# Reshaping a nanobody against an ArsR-family regulator

The target, an ArsR-family DNA-binding transcriptional regulator from Rhodobacterales: MTTRIDTAPEDTETDAVFAALAHTSRRRMLDHVRDTPGITVGALAAKFDTSRITVLNHLSVLTDAGLILSEKDGRTRKLFLNAAPMHAIQRRWIDAYGAYWAEQTLTLKDLAEAAFYSSNKDQTS

The starting nanobody: QVQLQESGGGLVQAGGSLRLSCAASGRTFGWLDMGWFRQAPGKEREFVATIYSTGDDTYYTDSVKGRFTISRDNAKNTVYLQMNSLKPDDTAVYYCAARFEGSYDHYYDGNYDYWGQGTQVTVSS

Predicted starting complex, target first:
Amino acid sequence: MTTRIDTAPEDTETDAVFAALAHTSRRRMLDHVRDTPGITVGALAAKFDTSRITVLNHLSVLTDAGLILSEKDGRTRKLFLNAAPMHAIQRRWIDAYGAYWAEQTLTLKDLAEAAFYSSNKDQTS
Amino acid sequence: QVQLQESGGGLVQAGGSLRLSCAASGRTFGWLDMGWFRQAPGKEREFVATIYSTGDDTYYTDSVKGRFTISRDNAKNTVYLQMNSLKPDDTAVYYCAARFEGSYDHYYDGNYDYWGQGTQVTVSS
Repeated sequence: MTTRIDTAPEDTETDAVFAALAHTSRRRMLDHVRDTPGITVGALAAKFDTSRITVLNHLSVLTDAGLILSEKDGRTRKLFLNAAPMHAIQRRWIDAYGAYWAEQTLTLKDLAEAAFYSSNKDQTS
Repeated sequence: QVQLQESGGGLVQAGGSLRLSCAASGRTFGWLDMGWFRQAPGKEREFVATIYSTGDDTYYTDSVKGRFTISRDNAKNTVYLQMNSLKPDDTAVYYCAARFEGSYDHYYDGNYDYWGQGTQVTVSS
């Protein structure tokens, strides 16, 4: 039995999303596109103190990861946020952990409430 | 940095055809407008053709309309110039050029930030 981790198509797409998010400028670009749906490449580039080629390289990473969509508008493109890849991550790790930890949290809530009432004076925060 | 490399030039008899290719480096090709310019000995560089980053619009100088076709293949990061019905007046060094989208001016070479080294086209009678 082979023990190496096989790369499934879903895992490859997820890796691209995490890699795309692992850069400060790319996260700020996503914020700008979220805040201004339909922003052009030129307008987005103007938000950064870097070359337009650097912005285009970041855009390529973001579109390849499926995080930004573009729509033709004549001779330019309008940019839009695609929430679907982030929603898939939320479902897989946050919602799934939420369901798992909701069950554990009910037990831990009971224990924390008991500890809170018995050590209320010593609680910091 | 976008690096452009032309190929496909050569010697051809009048009435013949050539296909020029221009390969672009990096991941930004799909965001760039591409153009072809040419320069005959002793003359200023002149506009030949532009294809916009969206791929829907092309524009040609009058002297080549109906004879030359610009096209692009974003999967191969390549722009082409199919030159048919060549005339001795088409003899020149042909340059591939790239610019950011959003330019209004089809023919102004000052809007193009990246240039290839050129490829010689010689049309003999």

Let's look at the site. The target offered a helical face running from Arg52 to Asp64, and beside it a strand-and-loop segment bearing Lys72, Arg75 and Arg77. Numbering is sequential along each chain, not an antibody scheme. Every structure and outcome here was computed, with no measured affinity behind it. Each trial changed the best binder so far, which we'll call the reference.

## T28I+T54V+D105P

The binder's Thr28 lay against the target's Leu56 and Asn57, its Thr54 hydrogen-bonded to the target's Gly74 backbone, and its Asp105 had no lasting partner. This variant was predicted to engage the target less tightly than the reference did. No reliable placement emerged, though proline may have constrained CDR3.

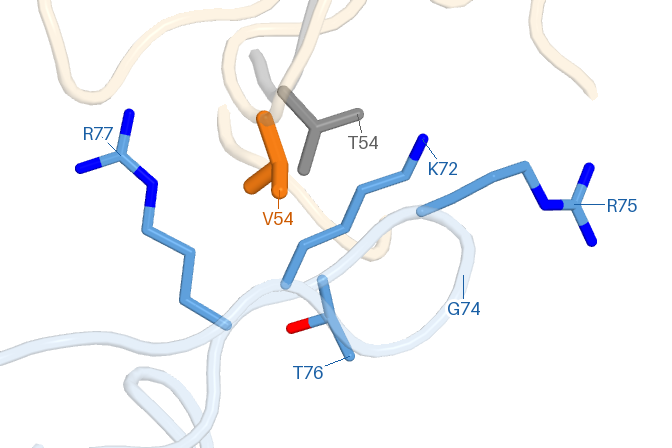
T54V near the target's Lys72 and Gly74 to Arg77, with the old side chain gray, the new one orange and target residues blue. Only one of the repeated predictions is pictured each time, with dashes for its possible hydrogen bonds; the discussion ignores those that don't recur across predictions.

## W31F+T54V

The binder's Trp31 covered the target's Val41, Leu56, Leu59 and Leu79 and hydrogen-bonded to Ser60. Binder Thr54 rested on target Lys72, Arg75 and Thr76. With these changes, predicted binding went down. The arrangement was uncertain, but neither new side chain could hydrogen-bond, which perhaps mattered.

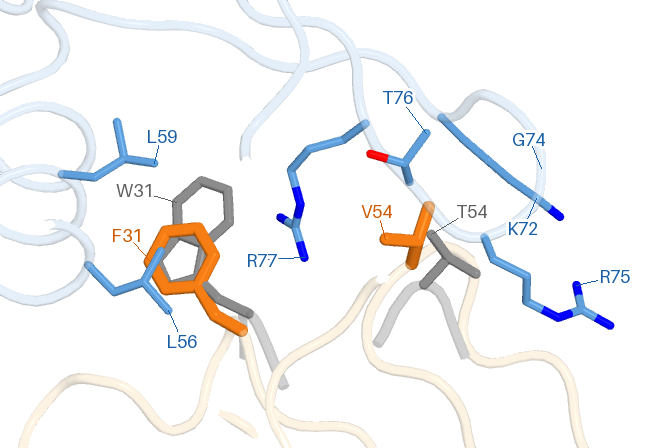
W31F+T54V with the target's Leu56, Leu59, Lys72 and Arg75.

## R27D+F100E

The binder's Arg27 formed a salt bridge with the target's Asp64, while its Phe100 sat on target Arg52, Ile53 and Leu56. In the model, the complex formed far less readily, with no trustworthy geometry. Acids plausibly suited neither an acidic neighbor nor a greasy patch.

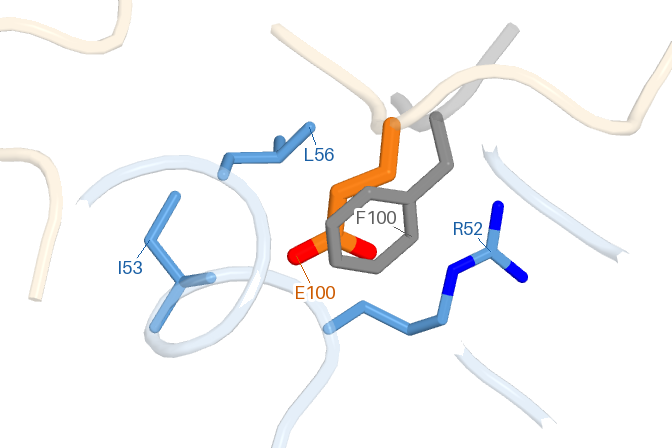
F100E beside the target's Arg52, Ile53 and Leu56.

## T28I+W31F

The binder's Thr28 and Trp31 both touched the target's Leu56. The computed result was essentially no change in binding, so the reference stayed. Binder Ile28 kept threonine's partners, and Phe31 still covered target Leu56 and Leu59 without the Ser60 hydrogen bond. The smaller ring apparently sufficed here.

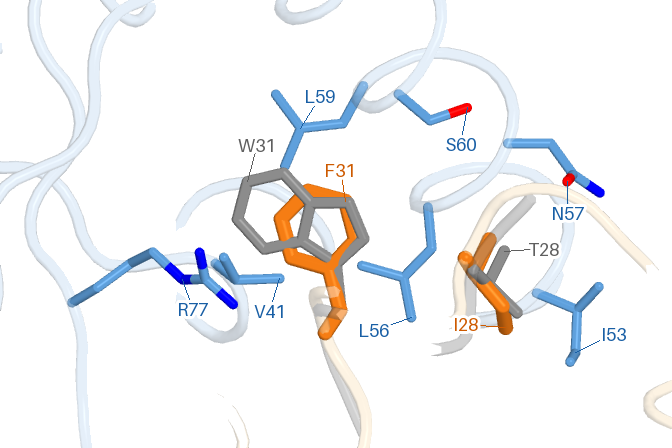
T28I+W31F with the target's Leu56, Asn57, Leu59 and Ser60.

## W31F+D105P

The binder's Trp31 lay on the target's leucines, and its Asp105 held nothing steadily. This variant was predicted to engage far less tightly, and could not be placed reliably. Both proline variants had now fallen short, hinting at a loop-shape problem.

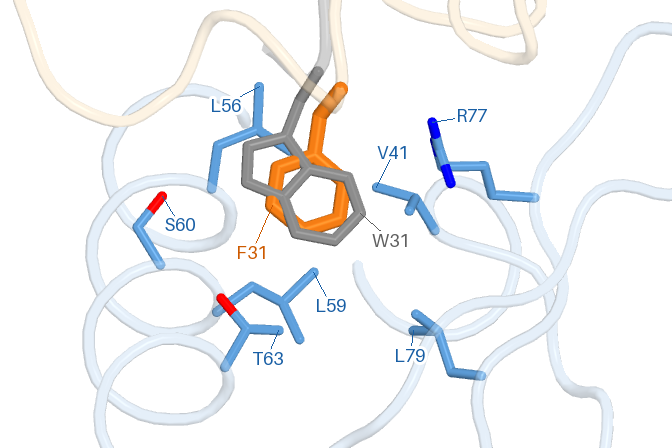
W31F among the target's Val41, Leu56, Leu59 and Ser60.

## T28I+W31F+T54V

Here the binder's Thr28 and Trp31, on the target's helix, changed along with Thr54, on its strand and loop. Predicted binding went up, and this became the reference. Binder Ile28 also reached target Ile53, Phe31 lay on the leucines, and Val54 kept threonine's packing without its hydrogen bond.

Notice that adding T54V to the neutral pair helped, as did adding T28I to the weaker pair. These nonpolar changes seemed to depend on one another.

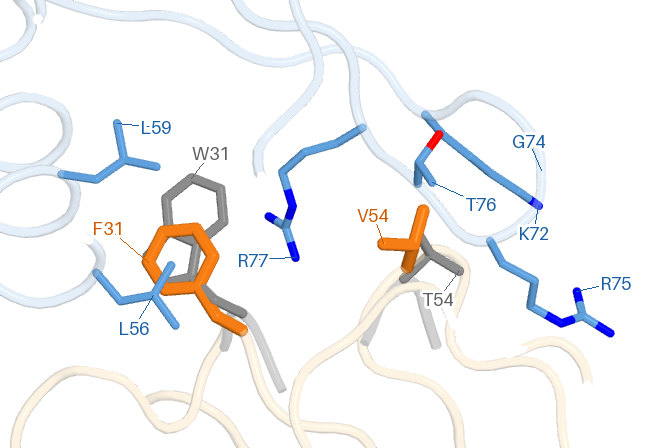
W31F+T54V with the target's Leu56, Leu59, Lys72 and Thr76.

## R27Y+G55E

The binder's Arg27 now lay along the target's Asn57, Ser60 and Val61, and its Gly55 grazed target Lys72. The modelled complex formed far less readily. Without a dependable structure, we can only suspect the lost positive charge or glycine's lost flexibility.

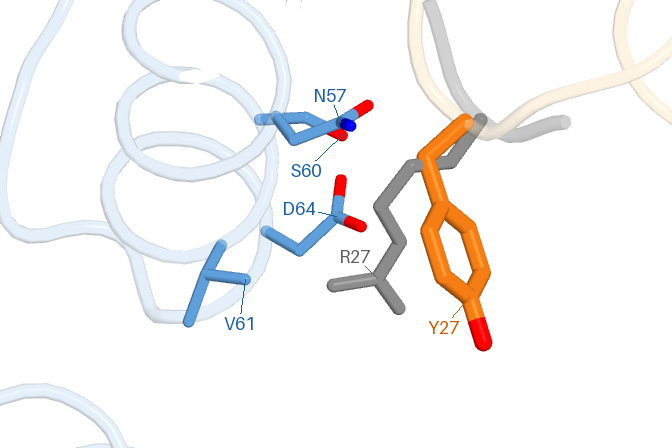
R27Y near the target's Asn57, Ser60, Val61 and Asp64.

## Y52F+V54I+S103D

The binder's Tyr52 and Val54 leaned on the target's Arg75, which Ser103 just brushed. The prediction was about the same binding, so nothing was kept. Binder Phe52 still met Arg75, and Ile54 added target Arg77. Binder Asp103 paired with Arg75, but binder Asp57 let go of it, so the salt bridge may simply have changed hands.

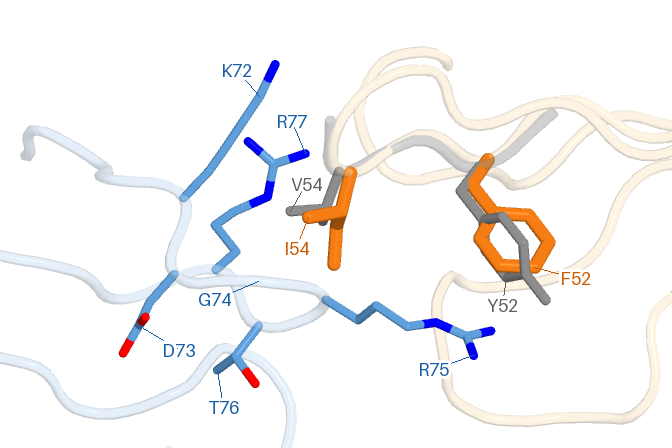
Y52F+V54I beside the target's Lys72, Arg75, Thr76 and Arg77.

## F31P+S103E+Y114F

The binder's Phe31 covered the target's Leu56 and Leu59, Ser103 skimmed target Arg75, and Tyr114 touched target Ile53. This variant was expected to engage far less tightly. Its placement was unresolved, but proline probably could not replace the aromatic ring.

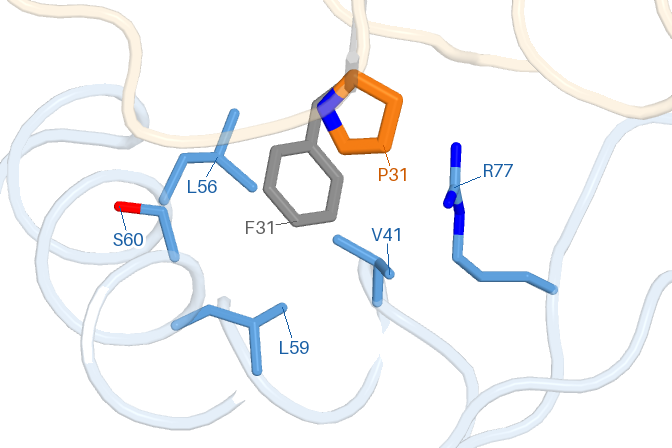
F31P laid onto the earlier design's pose, near the target's Leu56, Leu59 and Arg77.

## I28T+Y104S

The binder's Ile28 contacted the target's Ile53, Leu56 and Asn57, and its Tyr104 rested on target Arg75. Computed binding went down. Binder Thr28 kept the same neighbors, while Ser104 lost Arg75, as did binder Asp57. Less nonpolar surface at position 28 could have contributed, though the contacts didn't settle it.

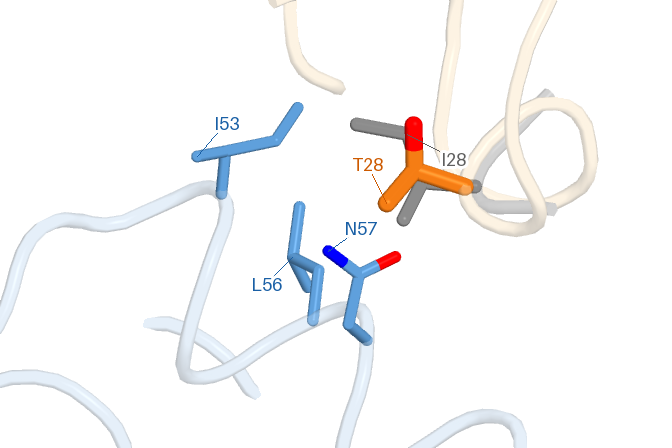
I28T against the target's Ile53, Leu56 and Asn57.

## Y52F+G55E+Y59D

The binder's Tyr52 packed against the target's Arg75, its Tyr59 hydrogen-bonded to it, and its Gly55 skirted target Lys72. The complex was predicted to form far less readily. Binder Phe52 stayed put, Glu55 touched Lys72 without a salt bridge, and Asp59 hardly reached Arg75. Acids near basic residues were apparently not enough.

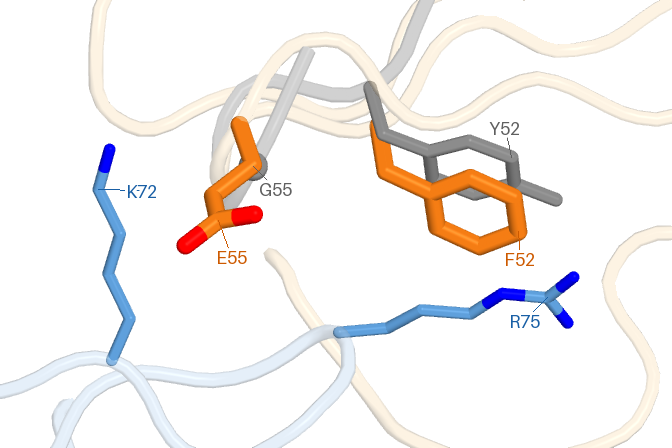
Y52F+G55E with the target's Lys72 and Arg75.

## G30K+Y104D

The binder's Gly30 made a backbone hydrogen bond to the target's Arg77, and its Tyr104 lay on target Arg75. The predicted result was an improvement in binding, and both changes were carried forward. Binder Lys30 kept the backbone bond, adding a hydrogen bond to target Thr63 and a salt bridge to Asp64. Binder Asp104 found no steady partner, making lysine the likelier contributor, although it was never tested alone.

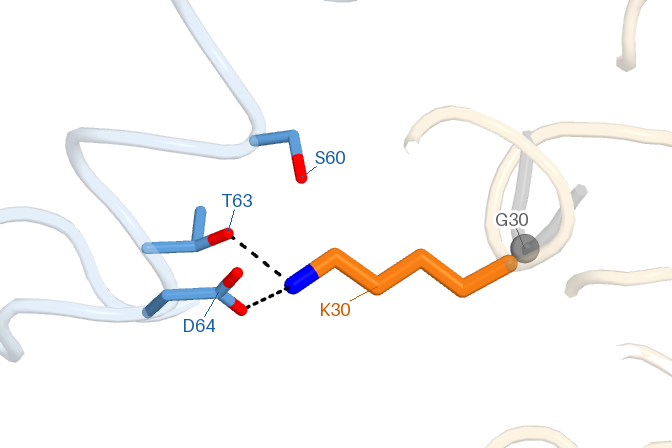
G30K beside the target's Ser60, Thr63 and Asp64.

## R27D+Y52W+Y114Q

The binder's Arg27 bridged to the target's Asp64, Tyr52 met target Arg75, and Tyr114 grazed target Ile53. This variant was predicted to engage far less tightly. Binder Trp52 and Gln114 kept similar contacts, but Asp27 lost the bridge and only brushed target Ser60. Charge reversal seemed the likeliest cause.

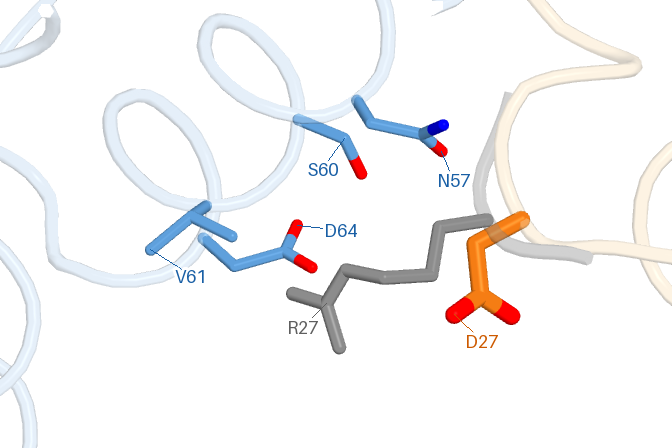
R27D near the target's Ser60, Val61 and Asp64.

## Y52F+N111D+Y112F

The binder's Tyr52 sat on the target's Arg75, while its Asn111 and Tyr112 had no steady partners. Modelled binding went down. Binder Phe52 still touched Arg75 and the other two remained unengaged, so the contacts offered no explanation.

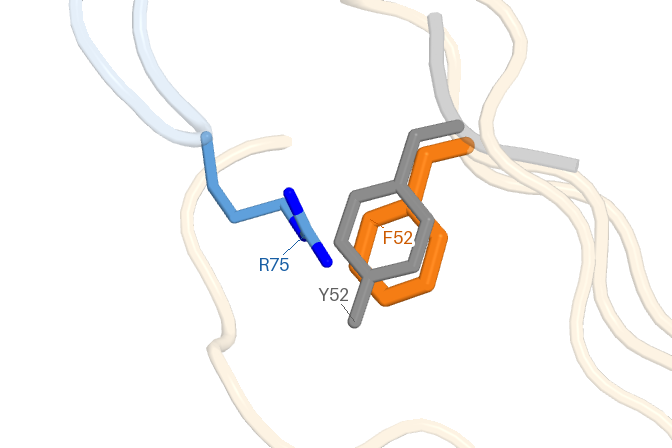
Y52F against the target's Arg75.

## K30I+F100L

The binder's Lys30 held the target's Thr63 and Asp64, and its Phe100 covered target Arg52, Ile53 and Leu56. The computed complex formed far less readily. Binder Ile30 retained only the backbone bond to target Arg77, and Leu100 missed Ile53. Lost charge pairing and reduced packing could both have mattered.

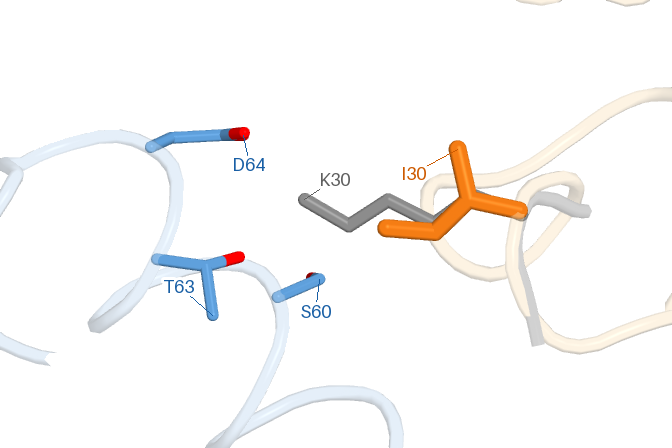
K30I near the target's Ser60, Thr63 and Asp64.

## F31I+S53T+V54K

The binder's Phe31 lay on the target's leucines, Ser53 grazed target Arg77, and Val54 nestled among target Lys72, Arg75, Thr76 and Arg77. The prediction was a large loss of binding, with no credible placement. Position 31 had lost its ring, and binder Lys54 may have been repelled by its basic surroundings.

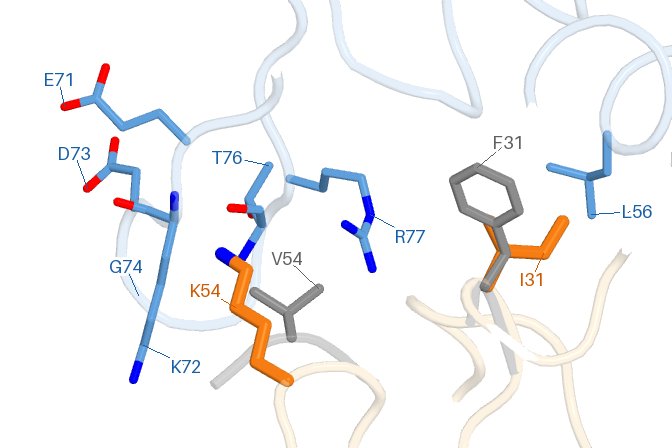
F31I+V54K laid onto the earlier design's pose, near the target's Leu56, Lys72 and Arg77.

## G55R+D57N+E101L

The binder's Gly55 skirted the target's Lys72. Its Asp57 bridged to target Lys72 and Arg75, and its Glu101 to target Arg77. This variant was expected to engage far less tightly, and its geometry was uncertain. Removing acids and adding arginine probably spoiled the charge match.

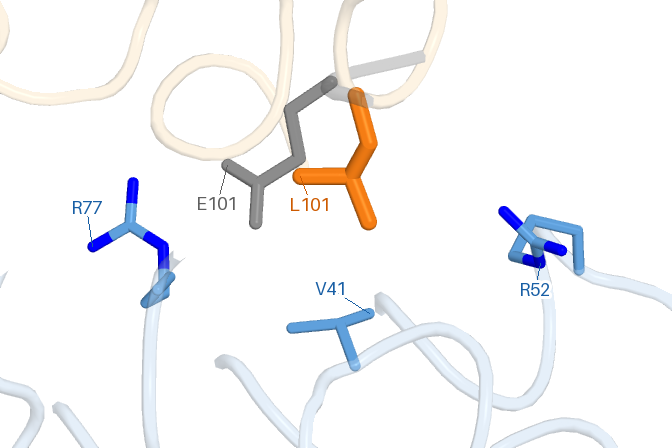
E101L laid onto the earlier design's pose, near the target's Val41, Arg52 and Arg77.

## G102T+H106R+Y108G

The binder's Gly102, His106 and Tyr108, all in CDR3, had no lasting target contact. Predicted binding went up, giving a new reference. Binder Thr102 only skimmed target Arg75 and the other two stayed clear, but binder Asp105 gained a salt bridge to Arg75. Perhaps the changes together repositioned the loop.

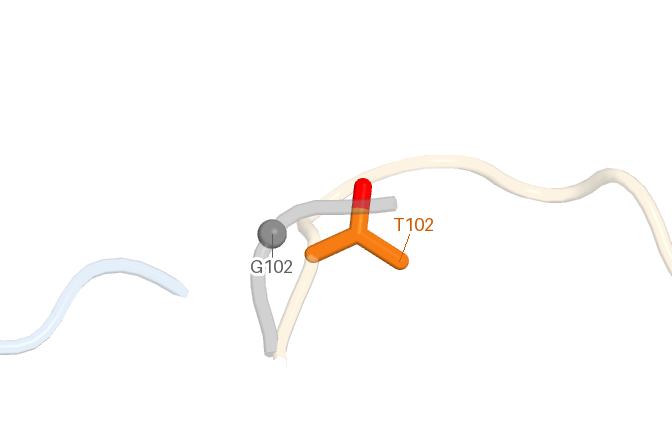
G102T, with no target residue close enough to be drawn.

## The resulting design

That brings us to the best design overall: QVQLQESGGGLVQAGGSLRLSCAASGRIFKFLDMGWFRQAPGKEREFVATIYSVGDDTYYTDSVKGRFTISRDNAKNTVYLQMNSLKPDDTAVYYCAARFETSDDRYGDGNYDYWGQGTQVTVSS

It carried T28I+G30K+W31F+T54V+G102T+Y104D+H106R+Y108G. Its modelled interface was confident, and its predicted binding was far better than at the start.

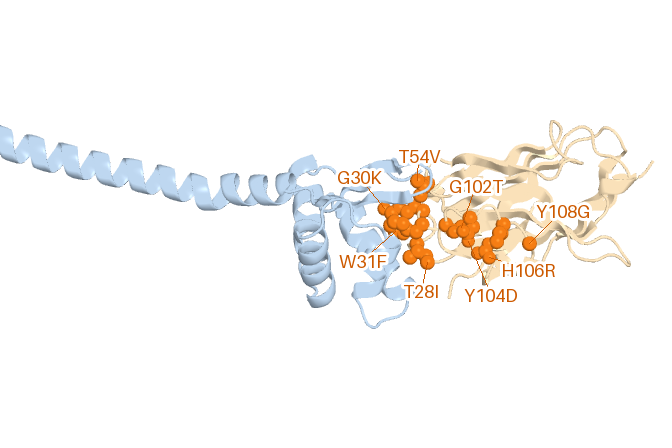
The whole final complex, target pale blue and binder pale orange, with side chains that differ from the start as orange spheres.

## What this target wants

So what should you take away? On the target's Ile53, Leu56 and Leu59, the predictions favored nonpolar cover from binder Ile28 and the aromatic rings of Phe31 and Phe100. Facing target Asp64, they favored positive side chains, binder Arg27 and Lys30.

The target's basic strand and loop called for the opposite charge, with binder Asp57 and Asp105 meeting Arg75, and Glu101 meeting Arg77. Binder Tyr52 and a branched nonpolar residue at 54 supplied the packing there.

The predictions disfavored variants with an acid at binder position 27 or 100, a base at 54, proline at 31 or 105, or a replacement for Gly55. Since these changes all came in groups, treat each as a caution, and judge combinations as a whole.